Student: The target is a DUF1617 family protein from Bacillaceae, and the binder is a nanobody. Can I have both sequences, numbered straight along each chain?

Tutor: Target: MIVKIENKYLEQAIDLLFHLSLKGKKSRHRTKLIRKMSERLQEVDEQRVELAKEHAKKDEDGEPVKIDGGKRFDIEDQEAFNHDLKELYEEQLVLDGGDNQGMLKTIRDVLLNCDKEFSGQEAAVYDYLCDQFEGGEA
Starting binder: QVQLQESGGGLVQPGGSLRLSCIASGRTFITYIMGWFRQVPGKERTFVSGIIWLLGTTYYVNSVKGRFTISRDRAKNTVYLQMNSLKPEDTAVYYCAAERFLSGEVYWGQGTQVTVSS

Structure prediction before any mutation:
Amino acid sequence: MIVKIENKYLEQAIDLLFHLSLKGKKSRHRTKLIRKMSERLQEVDEQRVELAKEHAKKDEDGEPVKIDGGKRFDIEDQEAFNHDLKELYEEQLVLDGGDNQGMLKTIRDVLLNCDKEFSGQEAAVYDYLCDQFEGGEA
Amino acid sequence: QVQLQESGGGLVQPGGSLRLSCIASGRTFITYIMGWFRQVPGKERTFVSGIIWLLGTTYYVNSVKGRFTISRDRAKNTVYLQMNSLKPEDTAVYYCAAERFLSGEVYWGQGTQVTVSS
Repeated sequence: MIVKIENKYLEQAIDLLFHLSLKGKKSRHRTKLIRKMSERLQEVDEQRVELAKEHAKKDEDGEPVKIDGGKRFDIEDQEAFNHDLKELYEEQLVLDGGDNQGMLKTIRDVLLNCDKEFSGQEAAVYDYLCDQFEGGEA
Repeated sequence: QVQLQESGGGLVQPGGSLRLSCIASGRTFITYIMGWFRQVPGKERTFVSGIIWLLGTTYYVNSVKGRFTISRDRAKNTVYLQMNSLKPEDTAVYYCAAERFLSGEVYWGQGTQVTVSS
């Protein structure tokens, strides 16, 4: 079973999964999935920072110019940065079988049998996750 | 949307200890990095310590390693900074911060003064 999740959905997917009321094996497997997604989210954020450095204005020493207390970079070409960022966010986390197979099957069943009501953006994220876990059948 | 309130600052002698608290309200923090920065008058805020809320992974600037410990209590939406073996150079206004992954949005508290002097 292979499940693919675009990086741009990781934050919302983690939030949705975290707030499901689950017990036992379902809860343990949900937690395992959330940790894997959180590790990927951290990696993607590090890559965003590196892209921001590449696109940042440079000072007299050739170092990236920082703003907002040093938390963000002063971007030279916002459209070029947004283009590269979009590409990064559309890349996918790939979760394959092996040690993950039991977790992936459990969460597929949780999602497809979920009776929680979702609306707006949360419903769109739920539909997306259902599609990705159904499309992962191999 | 996230509001942060620090407490626990004060005056302490060198070698003493303080515990800072930061209570968060508003949206959940499951995908945030929470942390502490400090600012000496006339200088920019500098990183002190951080914790990835969900994973519990901790980070420290070298000058505080072994002396400061960051932790969180998920039930209380609270981050703590235990500061031991305090030195005069630790004197600063300490700010709690919450940083959202990907967007880079940062939410700041009001700050709490820590003064280490004889």
Structures and verdicts alike come from computation: they reflect predicted interface quality, and no experiment stands behind them.

Student: First mutant: L54F. L54 sits in the binder's CDR2 and packs against the target's I34. Relative to the reference, here the starting design, is this variant predicted to be a tighter or a looser binder?

Tutor: Tighter, by prediction, so L54F joins the reference. F54 still packs on I34 and now reaches R35 too, while the binder's T28 gains contact with the target's H19. A likely reason is that the larger, flat ring covers more of the target's surface.

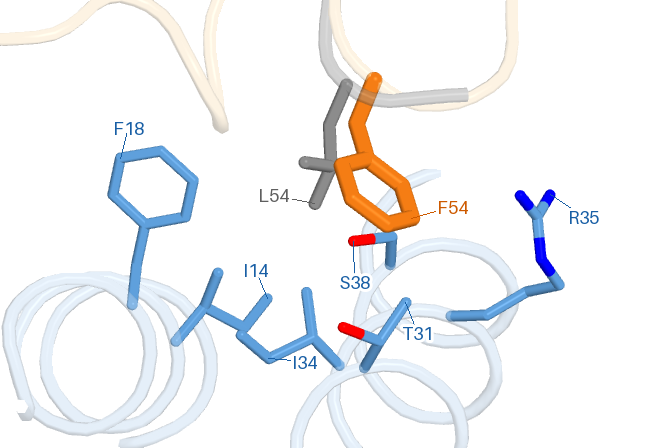
L54F with the target's I34 and R35 nearby; the old side chain is gray, the new one orange and the target's residues blue. Here and below, any dashes link polar atoms that lie close in one sampled model; the text counts only contacts that most of the models share.

Student: Next, three mutations at once: T31Y, L55Q and L102H. T31, in CDR1, hydrogen-bonds to the target's E11 and packs on E11, I14 and L41. L55, in CDR2, lies against S38 and E39. L102, in CDR3, packs on L41, V44, D45 and Y89, and its backbone hydrogen-bonds to D45, R48 and Y89. Should I expect a boost in binding?

Tutor: No, expect a steep decline. The model can't settle on a dependable placement for this mutant, so there are no new contacts to read. Polar side chains replace two greasy leucines, which may hurt, but the trio can't tell us which mutation is to blame. The reference stands.

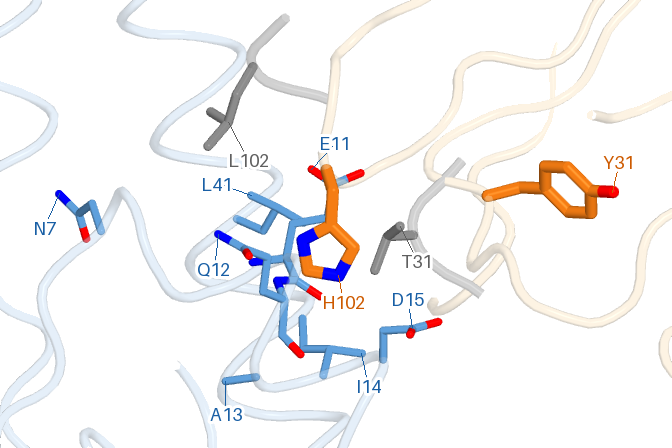
T31Y and L102H laid onto the earlier design's pose, with the target's E11, I14 and L41.

Student: Now Y32D, also in CDR1. Y32 only grazes the target's E11. After this mutation, does the binder bind more or less avidly?

Tutor: Far less avidly, according to the prediction, and again without a trustworthy pose. The reference is unchanged. Y32 has little contact to lose, so the new charge is the likelier culprit: an aspartate near E11 puts two negative charges close together.

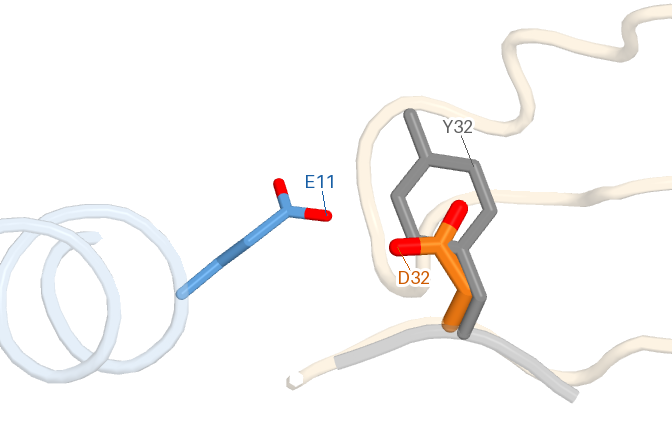
Y32D beside the target's E11.

Student: L102M changes one of those CDR3 leucines alone. L102 packs on L41, V44, D45 and Y89 of the target, with backbone hydrogen bonds to D45, R48 and Y89. Is the mutant a stronger binder?

Tutor: No, it is predicted to bind about as well, so L102 stays in the reference. M102 keeps its packing on L41, V44 and Y89, but only the backbone bond to Y89 remains. Methionine is also greasy and similar in size, which probably lets it fill the same place.

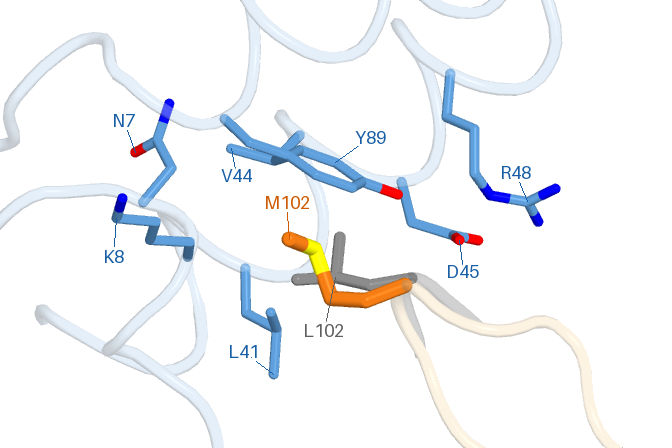
L102M among the target's L41, V44, D45, R48 and Y89.

Student: Next door in CDR3, R100M. R100 forms a salt bridge with the target's E11. How does the mutant fare against the reference?

Tutor: Much worse, by prediction, with no reliable pose, so R100 stays. Methionine has length but no charge, so it can't pair with E11. Losing that salt bridge is the probable cause.

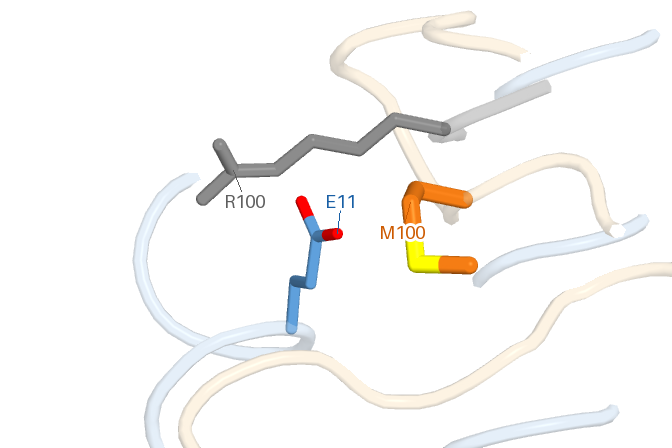
R100M facing the target's E11.

Student: Another trio: T28I, F54G and E99I. T28, in CDR1, packs on H19; F54, in CDR2, packs on I34 and R35; E99, in CDR3, comes only loosely near R48. Is this mutant predicted to be tighter or looser than the reference?

Tutor: Far looser, and the model finds no believable arrangement for it. Glycine has no side chain to cover I34 and R35, which could matter, but the three mutations can't be separated. None is kept.

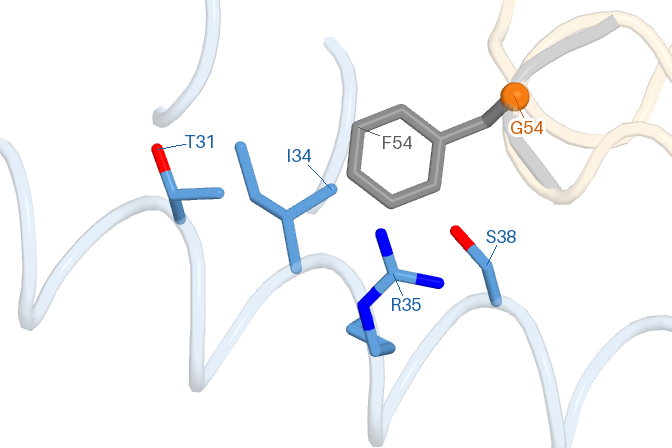
F54G laid onto the earlier design's pose, with the target's I34 and R35.

Student: Then L55E, L102I and G104R together. L55 packs on S38 and E39. L102 has the packing and backbone bonds we just discussed. G104, in CDR3, is at the edge of R48's reach. Should I expect this set to boost binding?

Tutor: No, a sharp decline is predicted, and the pose is lost as well. E55 would put a negative charge near E39, and R104 a positive one near R48, so like charges may repel at either spot. The set doesn't show how much each mutation contributes. The reference holds.

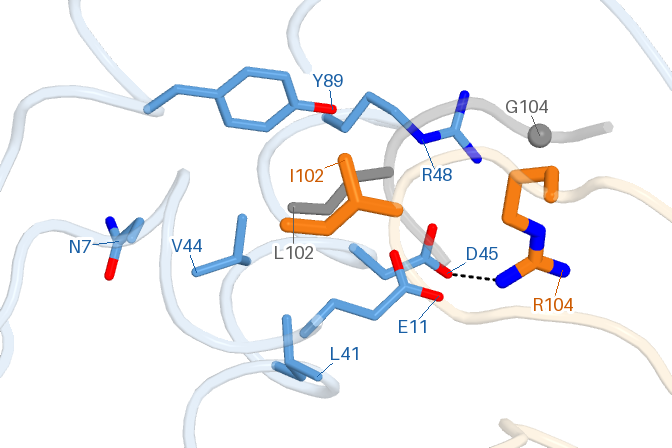
L102I and G104R with the target's L41, D45, R48 and Y89.

Student: Two more in CDR3: F101L and V106L. F101 packs on the target's L41, Q42 and D45, while V106 has no steady contact with it. Does this mutant bind more or less avidly?

Tutor: More avidly, it is predicted, and both mutations enter the reference. The contacts don't explain why: L101 keeps L41 and D45 but gives up Q42, L106 still touches nothing steadily, and T31 loses its hydrogen bond to E11. Nor can we say which of the two helps.

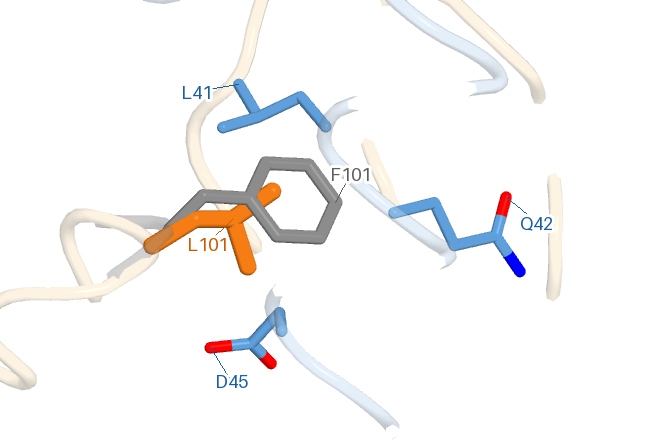
F101L with the target's L41, Q42 and D45.

Student: Back to CDR1 with T31K. T31 now packs on the target's I14 and L41. Is the mutant a stronger binder?

Tutor: No, it is predicted to be a far weaker one, with no confident placement. T31 stays. Lysine is long and charged, and it probably sits poorly where a small side chain nestles against two greasy ones.

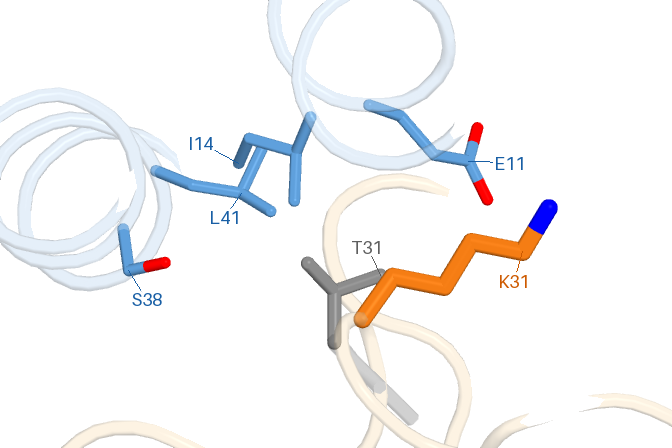
T31K near the target's E11, I14 and L41.

Student: In CDR2, I52N. I52 packs on the target's Q42. How does this mutant compare with the reference?

Tutor: Far better, by prediction, so N52 is carried forward. It hydrogen-bonds to Q42, where isoleucine could only pack. Elsewhere, T28 picks up packing on F18 and a hydrogen bond to H19, and T31 regains its bond to E11, though the binder's R27 loses a salt bridge with D15. Matching a polar residue with a polar one is the likely gain.

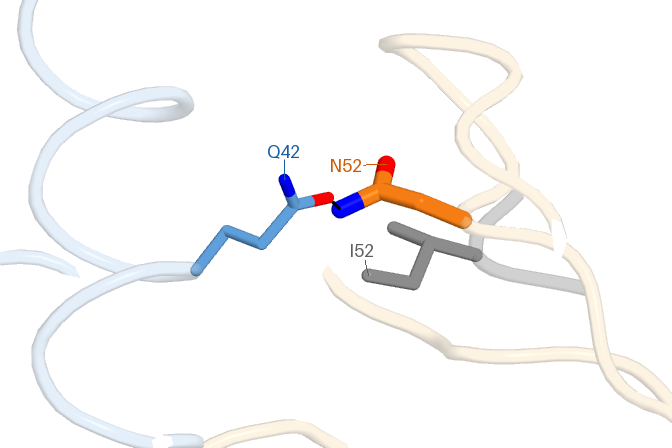
I52N beside the target's Q42.

Student: So what about N52D, nearly the same shape? N52 hydrogen-bonds to Q42. Is the variant expected to be tighter or looser?

Tutor: Much looser, in the model's view, and N52 remains. D52 hardly meets Q42, and the hydrogen bonds from T31 to E11 and from Y59 to E46 disappear. Some contacts appear instead: F37 packs on K71, and the backbones of L102 and S103 bond to E11. Since size barely changes, the added negative charge is the natural suspect.

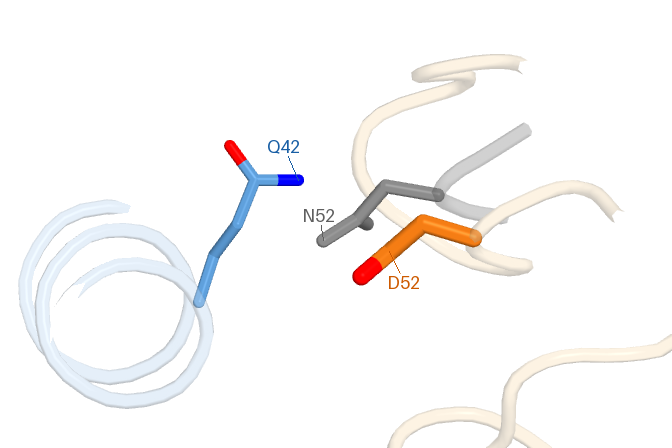
N52D beside the target's Q42.

Student: A new trio: F29L, I30N and F54Y. F29, in CDR1, has no steady contact with the target. I30, its neighbor, packs on I14 and F18. F54 packs on I34, R35 and S38. Should I expect a boost?

Tutor: Yes, a boost is predicted, and all three join the reference. L29 still makes no steady contact, N30 keeps only F18, and Y54 holds the same three residues as F54. R27 regains its salt bridge with D15 and L55 packs on R35, but T31's bond to E11 and T57's bond to Q42 are lost. With gains and losses mixed, the contacts don't single out a cause, and no one mutation earns the credit.

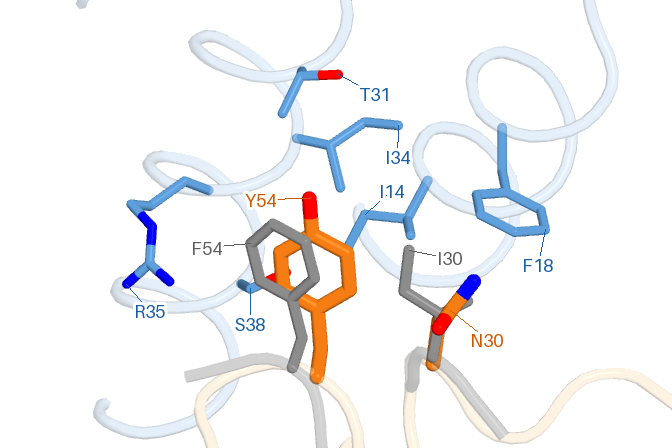
I30N and F54Y with the target's I14, F18, I34, R35 and S38.

Student: L101Y next. L101 packs on the target's L41 and D45, and its backbone hydrogen-bonds to R48. Does the mutant bind more or less avidly?

Tutor: Less avidly, it is predicted, so L101 stays. Y101 still packs on L41 and D45, but its backbone bond to R48 goes, as do L102's backbone bond to R48 and E99's salt bridge with it. T57 and L55 pick up Q42 in exchange. Perhaps the bulkier ring disturbs how CDR3 sits against R48.

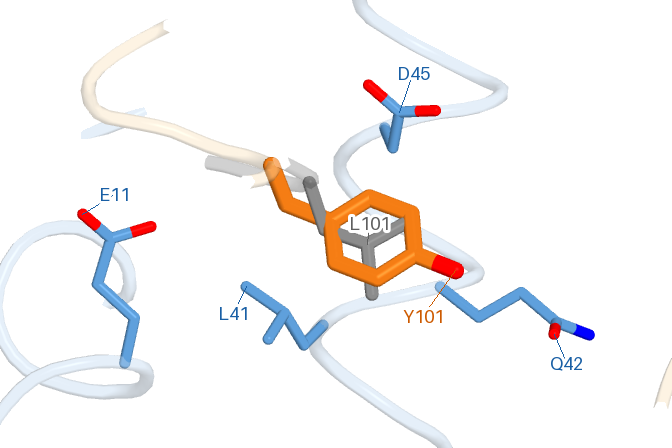
L101Y with the target's L41 and D45.

Student: If bulk is the trouble, try L101V, which is smaller. L101's contacts are as before. Is this a stronger binder?

Tutor: No, it's predicted to be weaker too, and the reference holds. V101 keeps L41 and D45 and its backbone now bonds to E11, yet the same links to R48 from E99 and L102 vanish. So bulk alone isn't the answer: leucine's size seems to suit this spot, with both a larger and a smaller side chain doing worse.

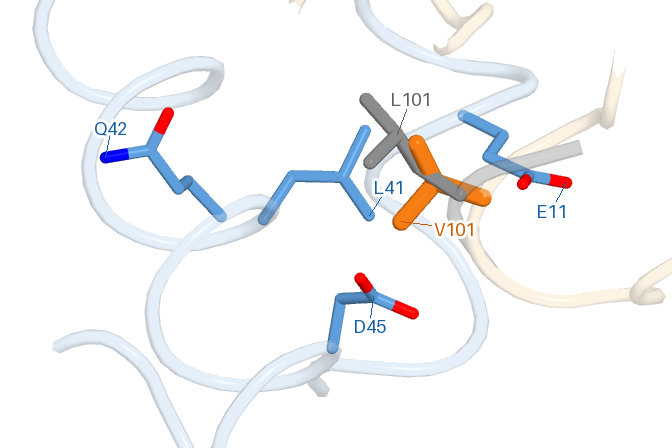
L101V with the target's E11, L41 and D45.

Student: T28S, in CDR1. T28 hydrogen-bonds to the target's D15 and packs on F18 and H19. How does the mutant fare?

Tutor: About equally, by prediction, so T28 is kept. S28 only brushes D15 and H19, while Y54 swaps its packing on R35 for F18. Serine keeps the hydroxyl and loses just a methyl group, a small change that the interface apparently tolerates.

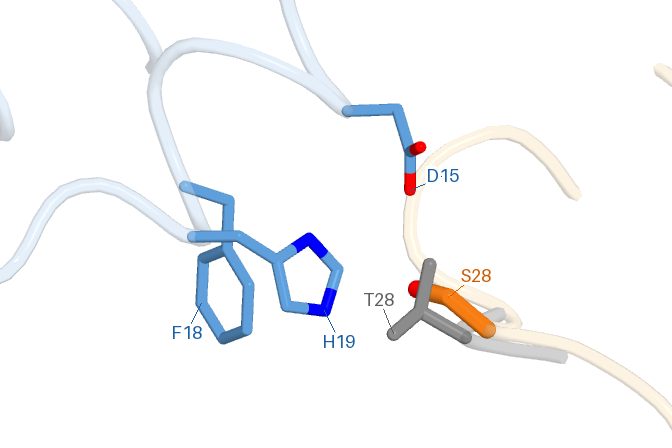
T28S with the target's D15, F18 and H19.

Student: And R27K with S103F? R27, in CDR1, forms a salt bridge with D15. S103, in CDR3, hydrogen-bonds to R48 through its backbone. Is the pair tighter or looser than the reference?

Tutor: Looser, by prediction, so neither mutation is kept. K27 makes no steady contact, even though it carries the same charge as arginine. F103 packs on E11 and Y89, but its backbone bond to R48 is gone, and L102 trades packing on E11 for V44. The lost D15 and R48 links may both matter; the pair can't be split.

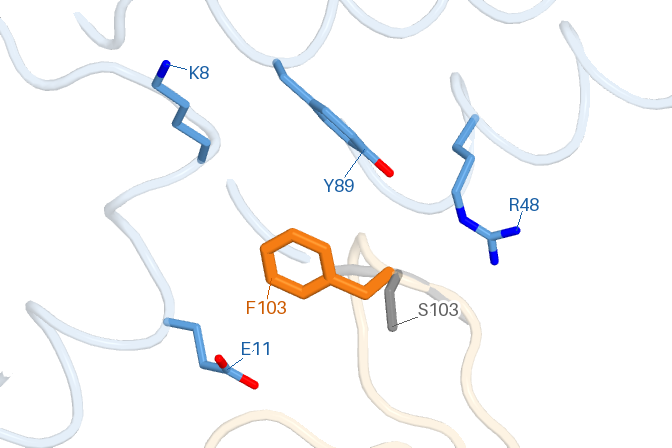
S103F with the target's E11, R48 and Y89.

Student: Which design comes out on top?

Tutor: The reference as it now stands, predicted to be far better than the start. It carries F29L, I30N, I52N, L54Y, F101L and V106L.
Best design: QVQLQESGGGLVQPGGSLRLSCIASGRTLNTYIMGWFRQVPGKERTFVSGINWYLGTTYYVNSVKGRFTISRDRAKNTVYLQMNSLKPEDTAVYYCAAERLLSGELYWGQGTQVTVSS

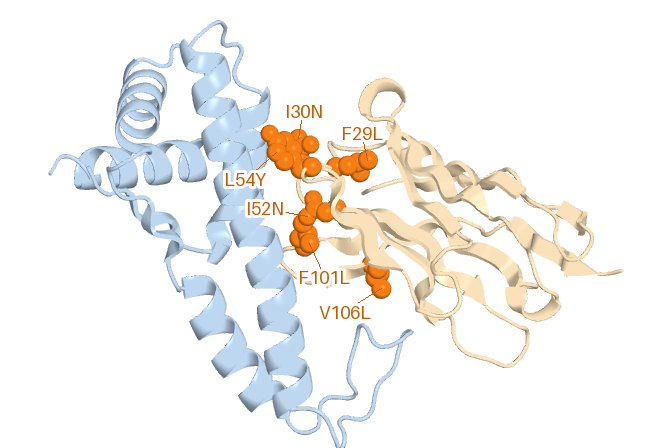
The whole complex, target pale blue and binder pale orange, with side chains that differ from the start shown as orange spheres.

Student: So what does this target want from a binder?

Tutor: The predictions favor a greasy CDR3 tip flanked by well-placed charge. Position 100 wants arginine to pair with the target's E11. Position 101 favors leucine over tyrosine or valine. Position 102 accepts leucine or methionine against L41 and Y89; histidine and isoleucine appeared only in failed groups, so their own effect is uncertain. E99 is worth keeping for its salt bridges with R48 and K71, though it was replaced only alongside other mutations.

In CDR2, position 52 wants a neutral, polar asparagine to bond with Q42: isoleucine is predicted to be far weaker, and so is aspartate. Position 54 suits an aromatic ring over I34 and R35; phenylalanine beat leucine, while tyrosine arrived in company. L55 looks sensible against R35, S38 and E39, though its replacements were never tested alone.

In CDR1, position 31 should stay a small threonine near I14 and L41, and lysine there is strongly disfavored. Position 28 takes threonine or serine. Above all, avoid new negative charge at positions 32 and 52, and don't give up the positive charge that meets E11.